# Designing a minibinder for a Filimonas zeae protein

The surface this binder covers is made largely of loops rich in aromatic side chains, bordered by short stretches of strand and helix. It belongs to a carboxypeptidase-like regulatory domain-containing protein from Filimonas zeae, and the sequence shown may be a single domain.

Target: MLSGHVTTIYGAPLAGVQVNVVGYNLQTYTDGQGFYLFTNVPAAATKLFFNFIGYYPYEYLLNPFSHIYNLEMEWYTDEEWIFGSKKNNLVN

Starting binder, 85 residues: MSKEEFKKLSPEAKKAPIELEANFLKNLMLIVYLEKTDKKKYEEYKELYKELLRAFKEFLARGNISNEEFVEFVSKLIAALKAMQ

The two are predicted to dock like this:
């Protein structure tokens, strides 16, 4: 099993964060306490990927000796990234 | 605001940035919904969101802000964000 809690950098729980086991079709979402759980994780898995609207995505390297991965996610305030002003540049 | 700046706030003042971030998130989720359902409101709410975010960033950049000033300013931002909801 592999689990953890996702919060803001202020310690407030973040519900609805998508957590993916990179390289596998395996994802879950944090609950109202910011908790996520994978009951089965492939032994060859090496990374978790955390994604949530308004927050920088994060890639966590798995350690074979740990089954708990807690994350403090950082809200990005760069409006160019939030509303995709760089996407407009790519359309050029 | 930084984690270090947050830690220096009084317990009561710490509620303000937590609530502010939660309300910005609520409005961001609403704006994403509006993009698909009401393009005119989407553009309007996007500009209001940007304005409020800039006001907060400019306030923080001022420096030398007391807990009382911080809570008062953030309370006004929260009220404006809630009015969009």
């Amino acid at each position: 099993m592999l689990s953890g809690h996702v919060t803001t950098i202020y310690g407030a729980p973040l519900a609805g964060v998508q957590v993916n086991v990179v390289g596998y079709n395996l994802q879950t979402y944090t609950d109202g306490q910011g908790f996520y759980l994978f009951t089965n994780v492939p032994a060859a898995a090496t990374k978790l990927f955390f994604n949530f609207i308004g927050y920088y995505p994060y890639e966590y390297l798995l350690n074979p000796f740990s089954h708990i991965y807690n994350l403090e996610m950082e809200w990005y305030t760069d409006e160019e990234w939030i509303f995709g002003s760089k996407k407009n540049n790519l359309v050029n | 605001m930084s984690k270090e700046e947050f830690k220096k706030l009084s317990p009561e003042a710490k509620k303000a940035p937590i609530e502010l971030e939660a309300n910005f998130l609520k409005n961001l989720m609403l704006i994403v919904y509006l993009e698909k359902t009401d393009k005119k409101k989407y553009e309007e709410y996007k500009e209001l969101y940007k304005e409020l975010l800039r006001a907060f960033k400019e306030f923080l950049a001022r420096g030398n802000i007391s807990n009382e000033e911080f809570v008062e300013f953030v309370s006004k931002l929260i009220a404006a964000l809630k009015a969009m909801q």

All structures and binding outcomes here are computed predictions, and none comes from an experiment.

The binder's N-terminus and helix 1 lie by target Y10 and E72. Helix 2 runs past target Y55, W75, F52 and I53, and helix 3 meets target T77, E79, I82 and F83. Edits always refer to binder residues. Each variant is compared with its parent, the best design so far.

## L28Q and Y49R

L28Q with Y49R is predicted to reduce affinity sharply. In the parent, L28 on helix 2 and Y49 on helix 3 both cover target I82 and F83, and L28 also reaches I53. The variant has no reliable placement on the target. Polar replacements probably suit this oily patch poorly, though either edit could be responsible.

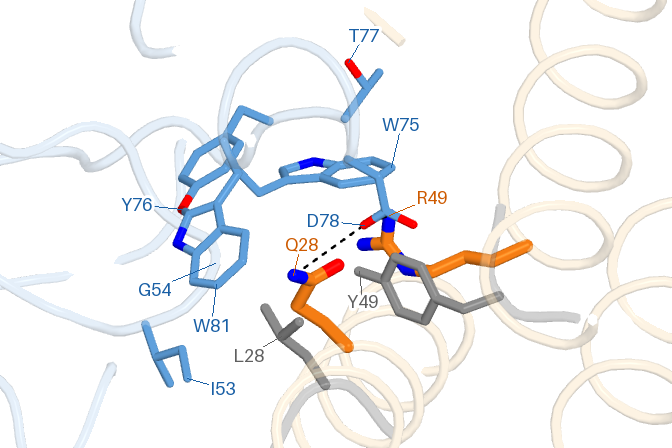
L28Q and Y49R near target I53, W75 and Y76, with old side chains in gray, new ones in orange and target residues in blue. The close-ups each come from a single predicted structure, whose polar contacts are dashed; only those that persist from model to model count as bonds in the text.

## L25Y, M29F and R54N

The call for L25Y, M29F and R54N is that predicted binding is far down. Binder L25 and M29 rest on target F52, while R54 forms a salt bridge with target E79. No dependable pose emerges. Larger rings may crowd F52, and asparagine lacks the charge for the bridge.

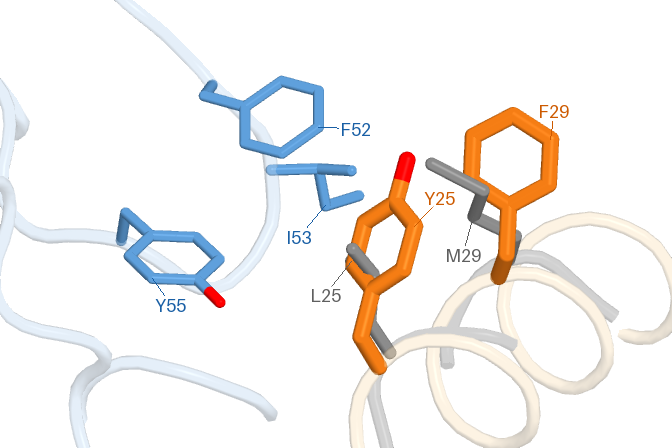
L25Y and M29F beside target F52, I53 and Y55.

## K3P, E21Q and K50R

Together, K3P, E21Q and K50R are very harmful to modelled binding. In the parent, K3 pairs with target E72, K50 lies along target E79 and F83, and E21 hydrogen-bonds to target Y55. The variant's position is uncertain. Proline removes a charge and may disturb helix 1, while glutamine changes the hydrogen bonding available to Y55.

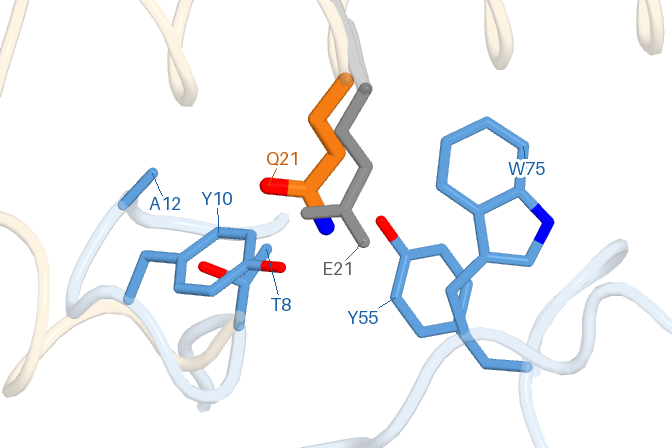
E21Q, laid onto the parent's pose, among target T8, Y10, Y55 and W75.

## E21L and K46S

According to the model, E21L with K46S probably lowers affinity greatly, and no convincing complex forms. Leucine cannot accept the hydrogen bond that E21 takes from target Y55. Serine on helix 3 is probably too short to cover target F83 as K46 does.

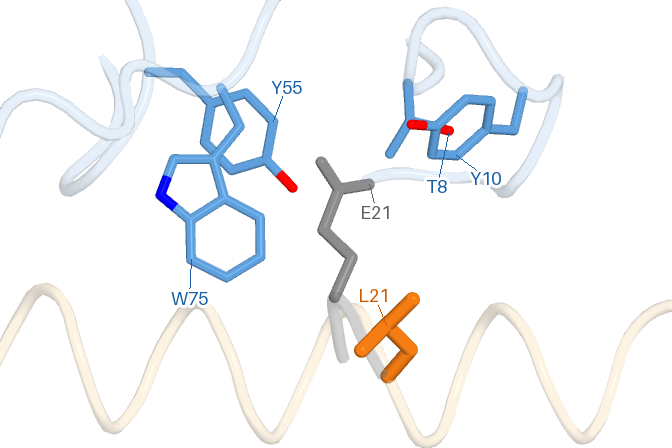
E21L, superposed on the parent's pose, near target T8, Y55 and W75.

## F6Y and K57L

F6Y with K57L is a large predicted loss for binding. Binder F6 leans on target Y10, and K57 hydrogen-bonds to the backbone of target T77. The variant cannot be placed with confidence. Leucine gives up that side-chain bond and tyrosine adds a hydroxyl that may not fit, but the two effects cannot be separated.

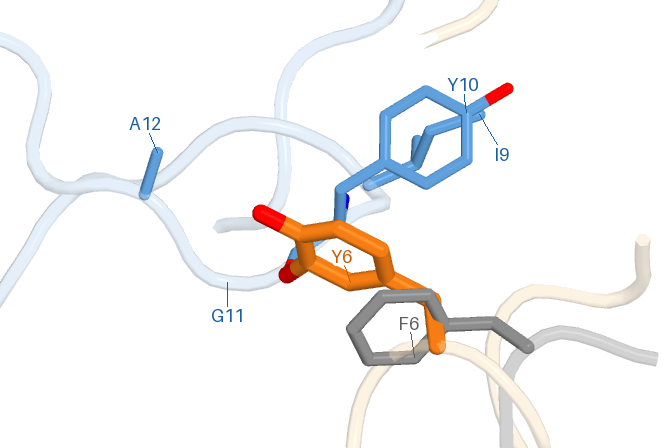
F6Y beside target I9, Y10 and A12.

## I18Y and E21L

Predicted binding decreases steeply with I18Y and E21L, again without a trustworthy pose. Tyrosine adds bulk on helix 2 where I18 touches target Y10. E21L has now fared badly with different partner edits, which casts suspicion on losing the bond to target Y55.

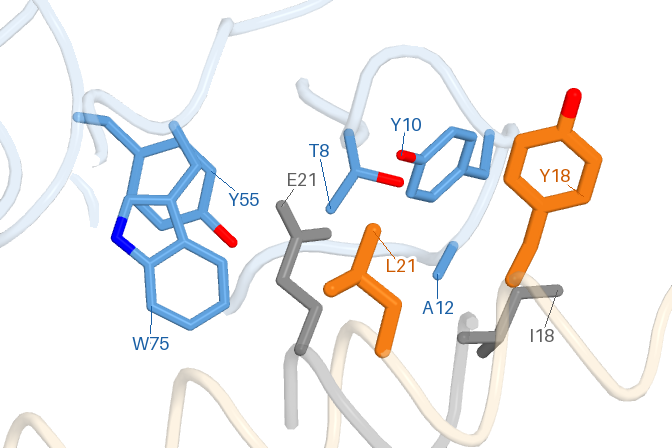
E21L and I18Y, laid onto the parent's pose, near target Y10, Y55 and W75.

## K3M and E21M

K3M with E21M is expected to weaken affinity severely, leaving the binding mode unresolved. Methionine is long and flexible like the residues it replaces, but it can reproduce neither K3's salt bridge to target E72 nor E21's bond to target Y55. Similar reach apparently does not suffice for at least one of them.

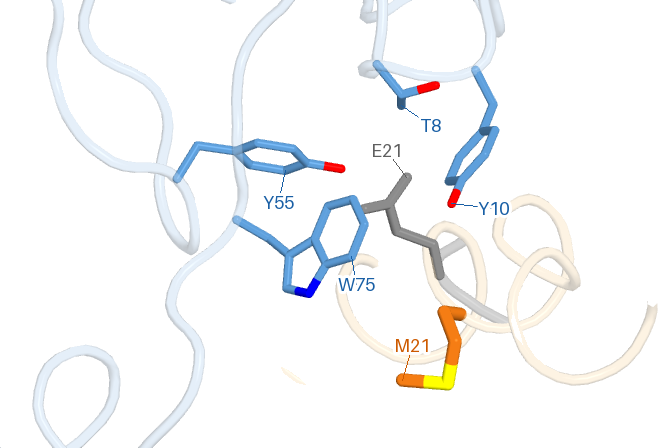
E21M among target T8, Y10, Y55 and W75.

## M29K

For M29K, the computed verdict is that binding is about flat. On helix 2, M29 touches target F52 and I53, whereas lysine keeps only I53. Its hydrocarbon stem can plausibly cover that residue while the charged tip stays in water. The edit is not kept.

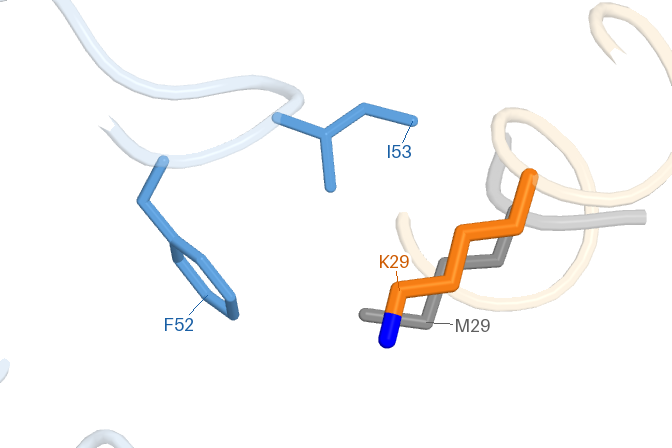
M29K next to target F52 and I53.

## L28E and R54M

In the prediction, L28E with R54M does great harm to binding, and no pose is reliable. Glutamate brings a charge to the place where L28 meets target I53, I82 and F83, which is probably costly. Methionine also removes R54's salt bridge with target E79.

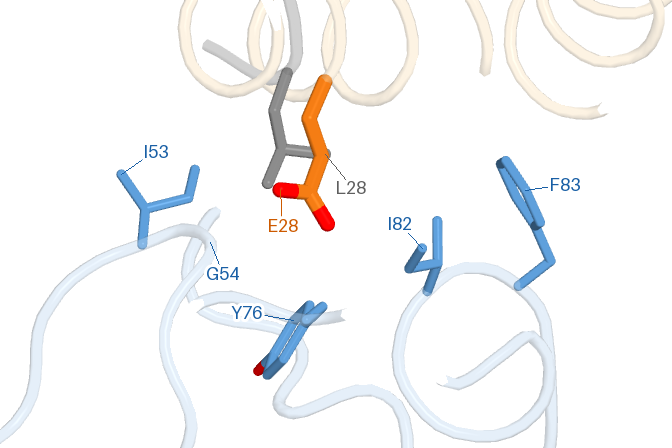
L28E near target I53, I82 and F83.

## K50Y and R54P

The model suggests that K50Y with R54P cuts affinity drastically. Both edits remove positive charge near target E79, and a stiff ring replaces the flexible chain of K50 beside target F83. Proline may also kink helix 3. With no credible complex to inspect, these explanations remain tentative.

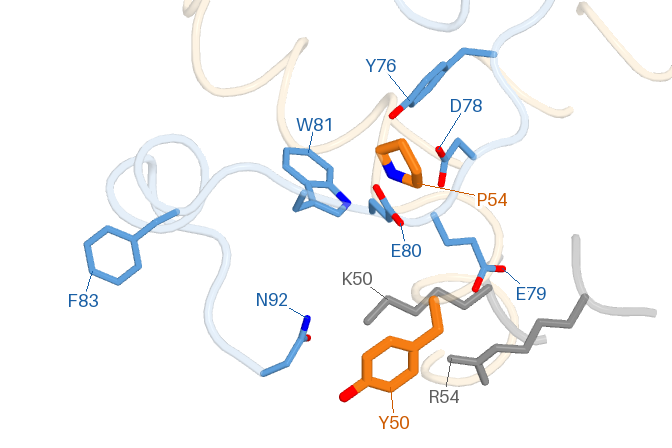
K50Y and R54P near target D78, E79 and F83.

## P17M and F24H

P17M with F24H is a large predicted gain for binding. Both sit on helix 2. P17 only grazes target Y10, but methionine lies against both Y10 and W75. F24 touches target W75, and histidine keeps that contact, reaches T77 and hydrogen-bonds to the backbone of Y76.

Nearby, binder L20 meets W75, E21 gains a bond to target T8, and L25 reaches target I53. Binder M1 and I18 lose their packing against Y10, and L28 leaves F83. Fuller coverage of the aromatics and new polar bonds plausibly outweigh those losses, though neither edit can claim the credit alone. This variant becomes the parent.

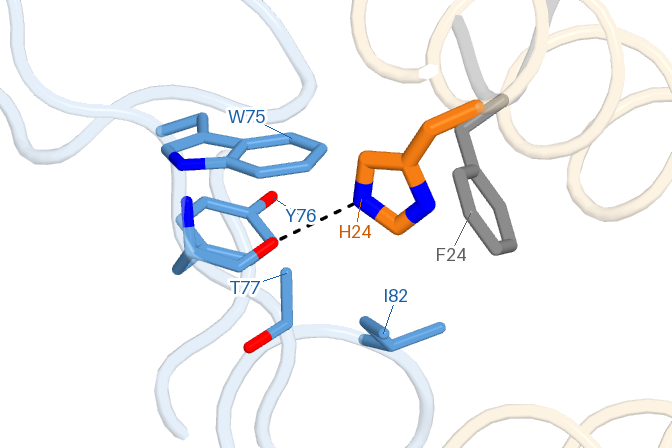
F24H beside target W75, Y76, T77 and I82.

## L28I

Computed binding increases clearly with L28I. Leucine and isoleucine both touch target I53 and I82, so the contacts do not explain the gain. The branch closer to the backbone may simply fit better. The edit is carried forward.

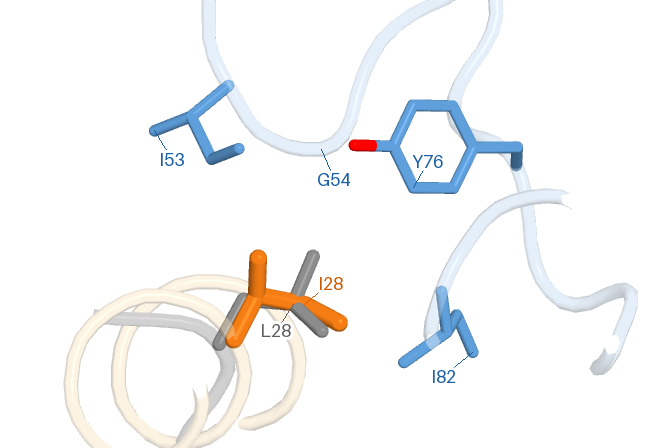
L28I near target I53, G54 and I82.

## M17I and K57W

M17I with K57W is predicted to leave affinity about the same. Isoleucine keeps methionine's contacts with target Y10 and W75. Tryptophan hydrogen-bonds to target T77 and its backbone, which K57 only skims in this parent. Binder I18 regains Y10, but E21 loses its bond to target T8. These shifts may cancel, and the parent stays.

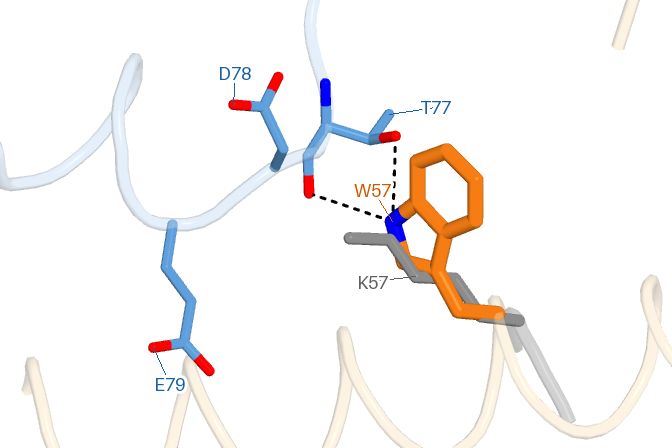
K57W alongside target T77, D78 and E79.

## K3M, F6I and I28Y

With K3M, F6I and I28Y, the forecast is that binding is far down. M3 loses the salt bridge to target E72. I6 adds target I9 to its Y10 contact, and Y28 adds target G54 and Y76 to I53 and I82.

Elsewhere, binder L9 reaches target Y10 and I18 reaches target A12. However, M1 loses its backbone bond to Y10, M17 leaves W75, and E21 loses its bond to Y55. Bulky tyrosine may displace helix 2, although the helix 1 edits could also be responsible. New contacts need not mean a better fit.

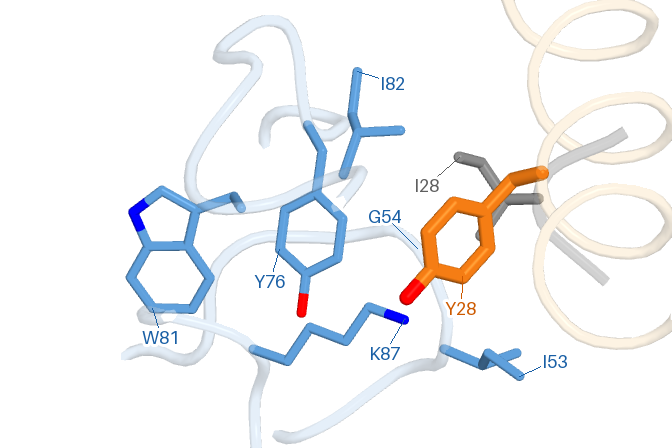
I28Y near target I53, G54, Y76 and I82.

## K3R, E21F and Y42W

K3R, E21F and Y42W together are highly detrimental to predicted binding, with no settled pose. Arginine keeps the charge facing target E72, and tryptophan enlarges the helix 3 ring that touches target F83. Phenylalanine is the most radical change, since it cannot make E21's hydrogen bonds to target T8 and Y55.

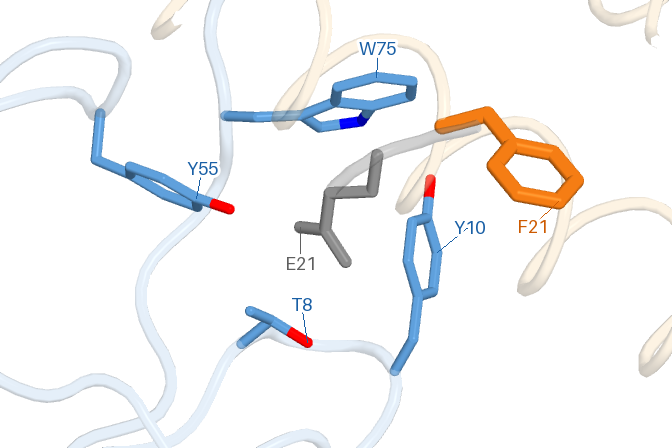
E21F, laid onto the parent's pose, among target T8, Y10, Y55 and W75.

## Y33E

By the model's estimate, Y33E probably does not alter affinity. Neither tyrosine nor glutamate at this helix 2 position makes a lasting contact with the target, which may be why such a large chemical change matters so little. The parent is retained.

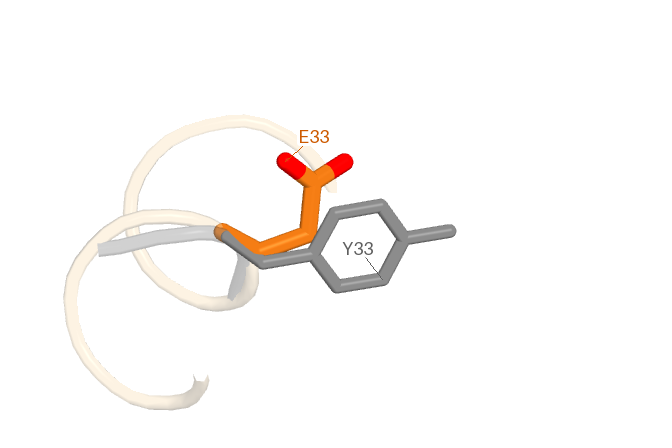
Y33E, with no target residue close enough to be drawn.

## M29K, K50M and L52R

M29K, K50M and L52R make a clear gain in modelled binding. K29 still touches target I53, M50 keeps the contacts with target E79 and F83, and position 52 has no steady target contact before or after. Binder K46 gains a salt bridge to E79 and Y42 bonds to the backbone of F83, while L53 leaves target I82.

M29K alone was neutral in an earlier parent, so the helix 3 edits are the likelier source. Methionine may suit F83 while freeing E79 to pair with K46. All three edits are carried forward.

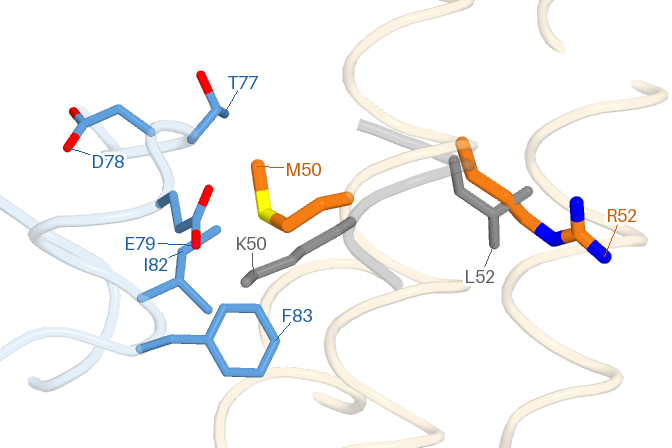
K50M and L52R near target E79, I82 and F83.

## H24I

Predicted binding decreases greatly with H24I. Histidine touches target W75, T77 and I82 and bonds to the backbone of Y76, whereas isoleucine keeps only W75. Binder L20 also loses W75, I28 loses I82, and Y42 loses its bond to F83. This single edit suggests that histidine's flat, polar ring helps seat the wider interface.

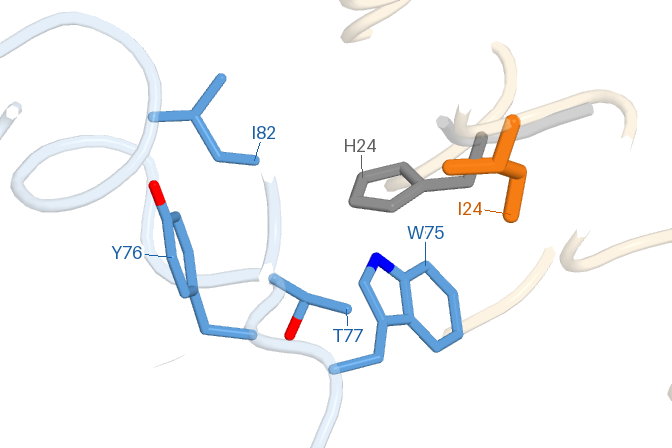
H24I beside target W75, Y76, T77 and I82.

## E21Q, D38N and L53Q

E21Q, D38N and L53Q are predicted to reduce affinity heavily, and the binder has no dependable placement. Loop residue D38 makes no steady target contact, so the other edits are likelier causes. They make L53 polar where it rests on target T77 and neutralize the carboxylate that bonds to target T8 and Y55.

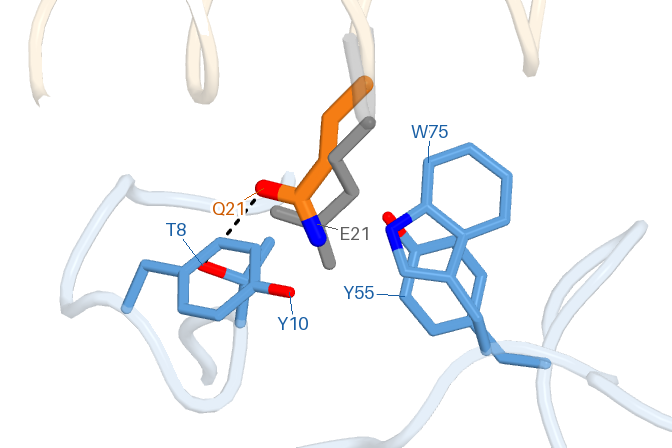
E21Q among target T8, Y10, Y55 and W75.

## The resulting design

The best design carries P17M, F24H, L28I, M29K, K50M and L52R. Its interface is modelled with confidence, and it is predicted to bind far better than the start.

Final binder: MSKEEFKKLSPEAKKAMIELEANHLKNIKLIVYLEKTDKKKYEEYKELYMERLRAFKEFLARGNISNEEFVEFVSKLIAALKAMQ

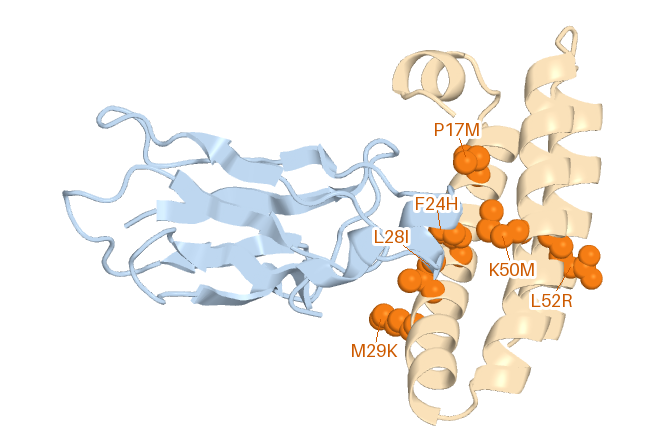
The final complex, with the target pale blue, the binder pale orange and side chains that differ from the start as orange spheres.

## What this target wants from a binder

The predictions favor a helix 2 that combines nonpolar cover with well-placed hydrogen bonds. Histidine at binder position 24, against target W75 and the Y76 backbone, has direct support from a single edit. So does isoleucine at 28, against target I53 and I82. Glutamate at 21 appears to anchor target T8 and Y55: every variant replacing it fares far worse, although each carries other edits too. Methionine, or apparently isoleucine, at 17 covers target Y10 and W75.

Around this core, the favored design keeps K3 opposite target E72 and K46 opposite target E79, with Y42, Y49 and M50 around target F83. Position 29 tolerates lysine, and 33 tolerates glutamate.

The predictions argue against replacing E21 or putting an aliphatic residue such as isoleucine at 24. On evidence from combined edits only, they also discourage polar or bulky residues at 28, proline in the contacting helices, and the loss of K3 or R54.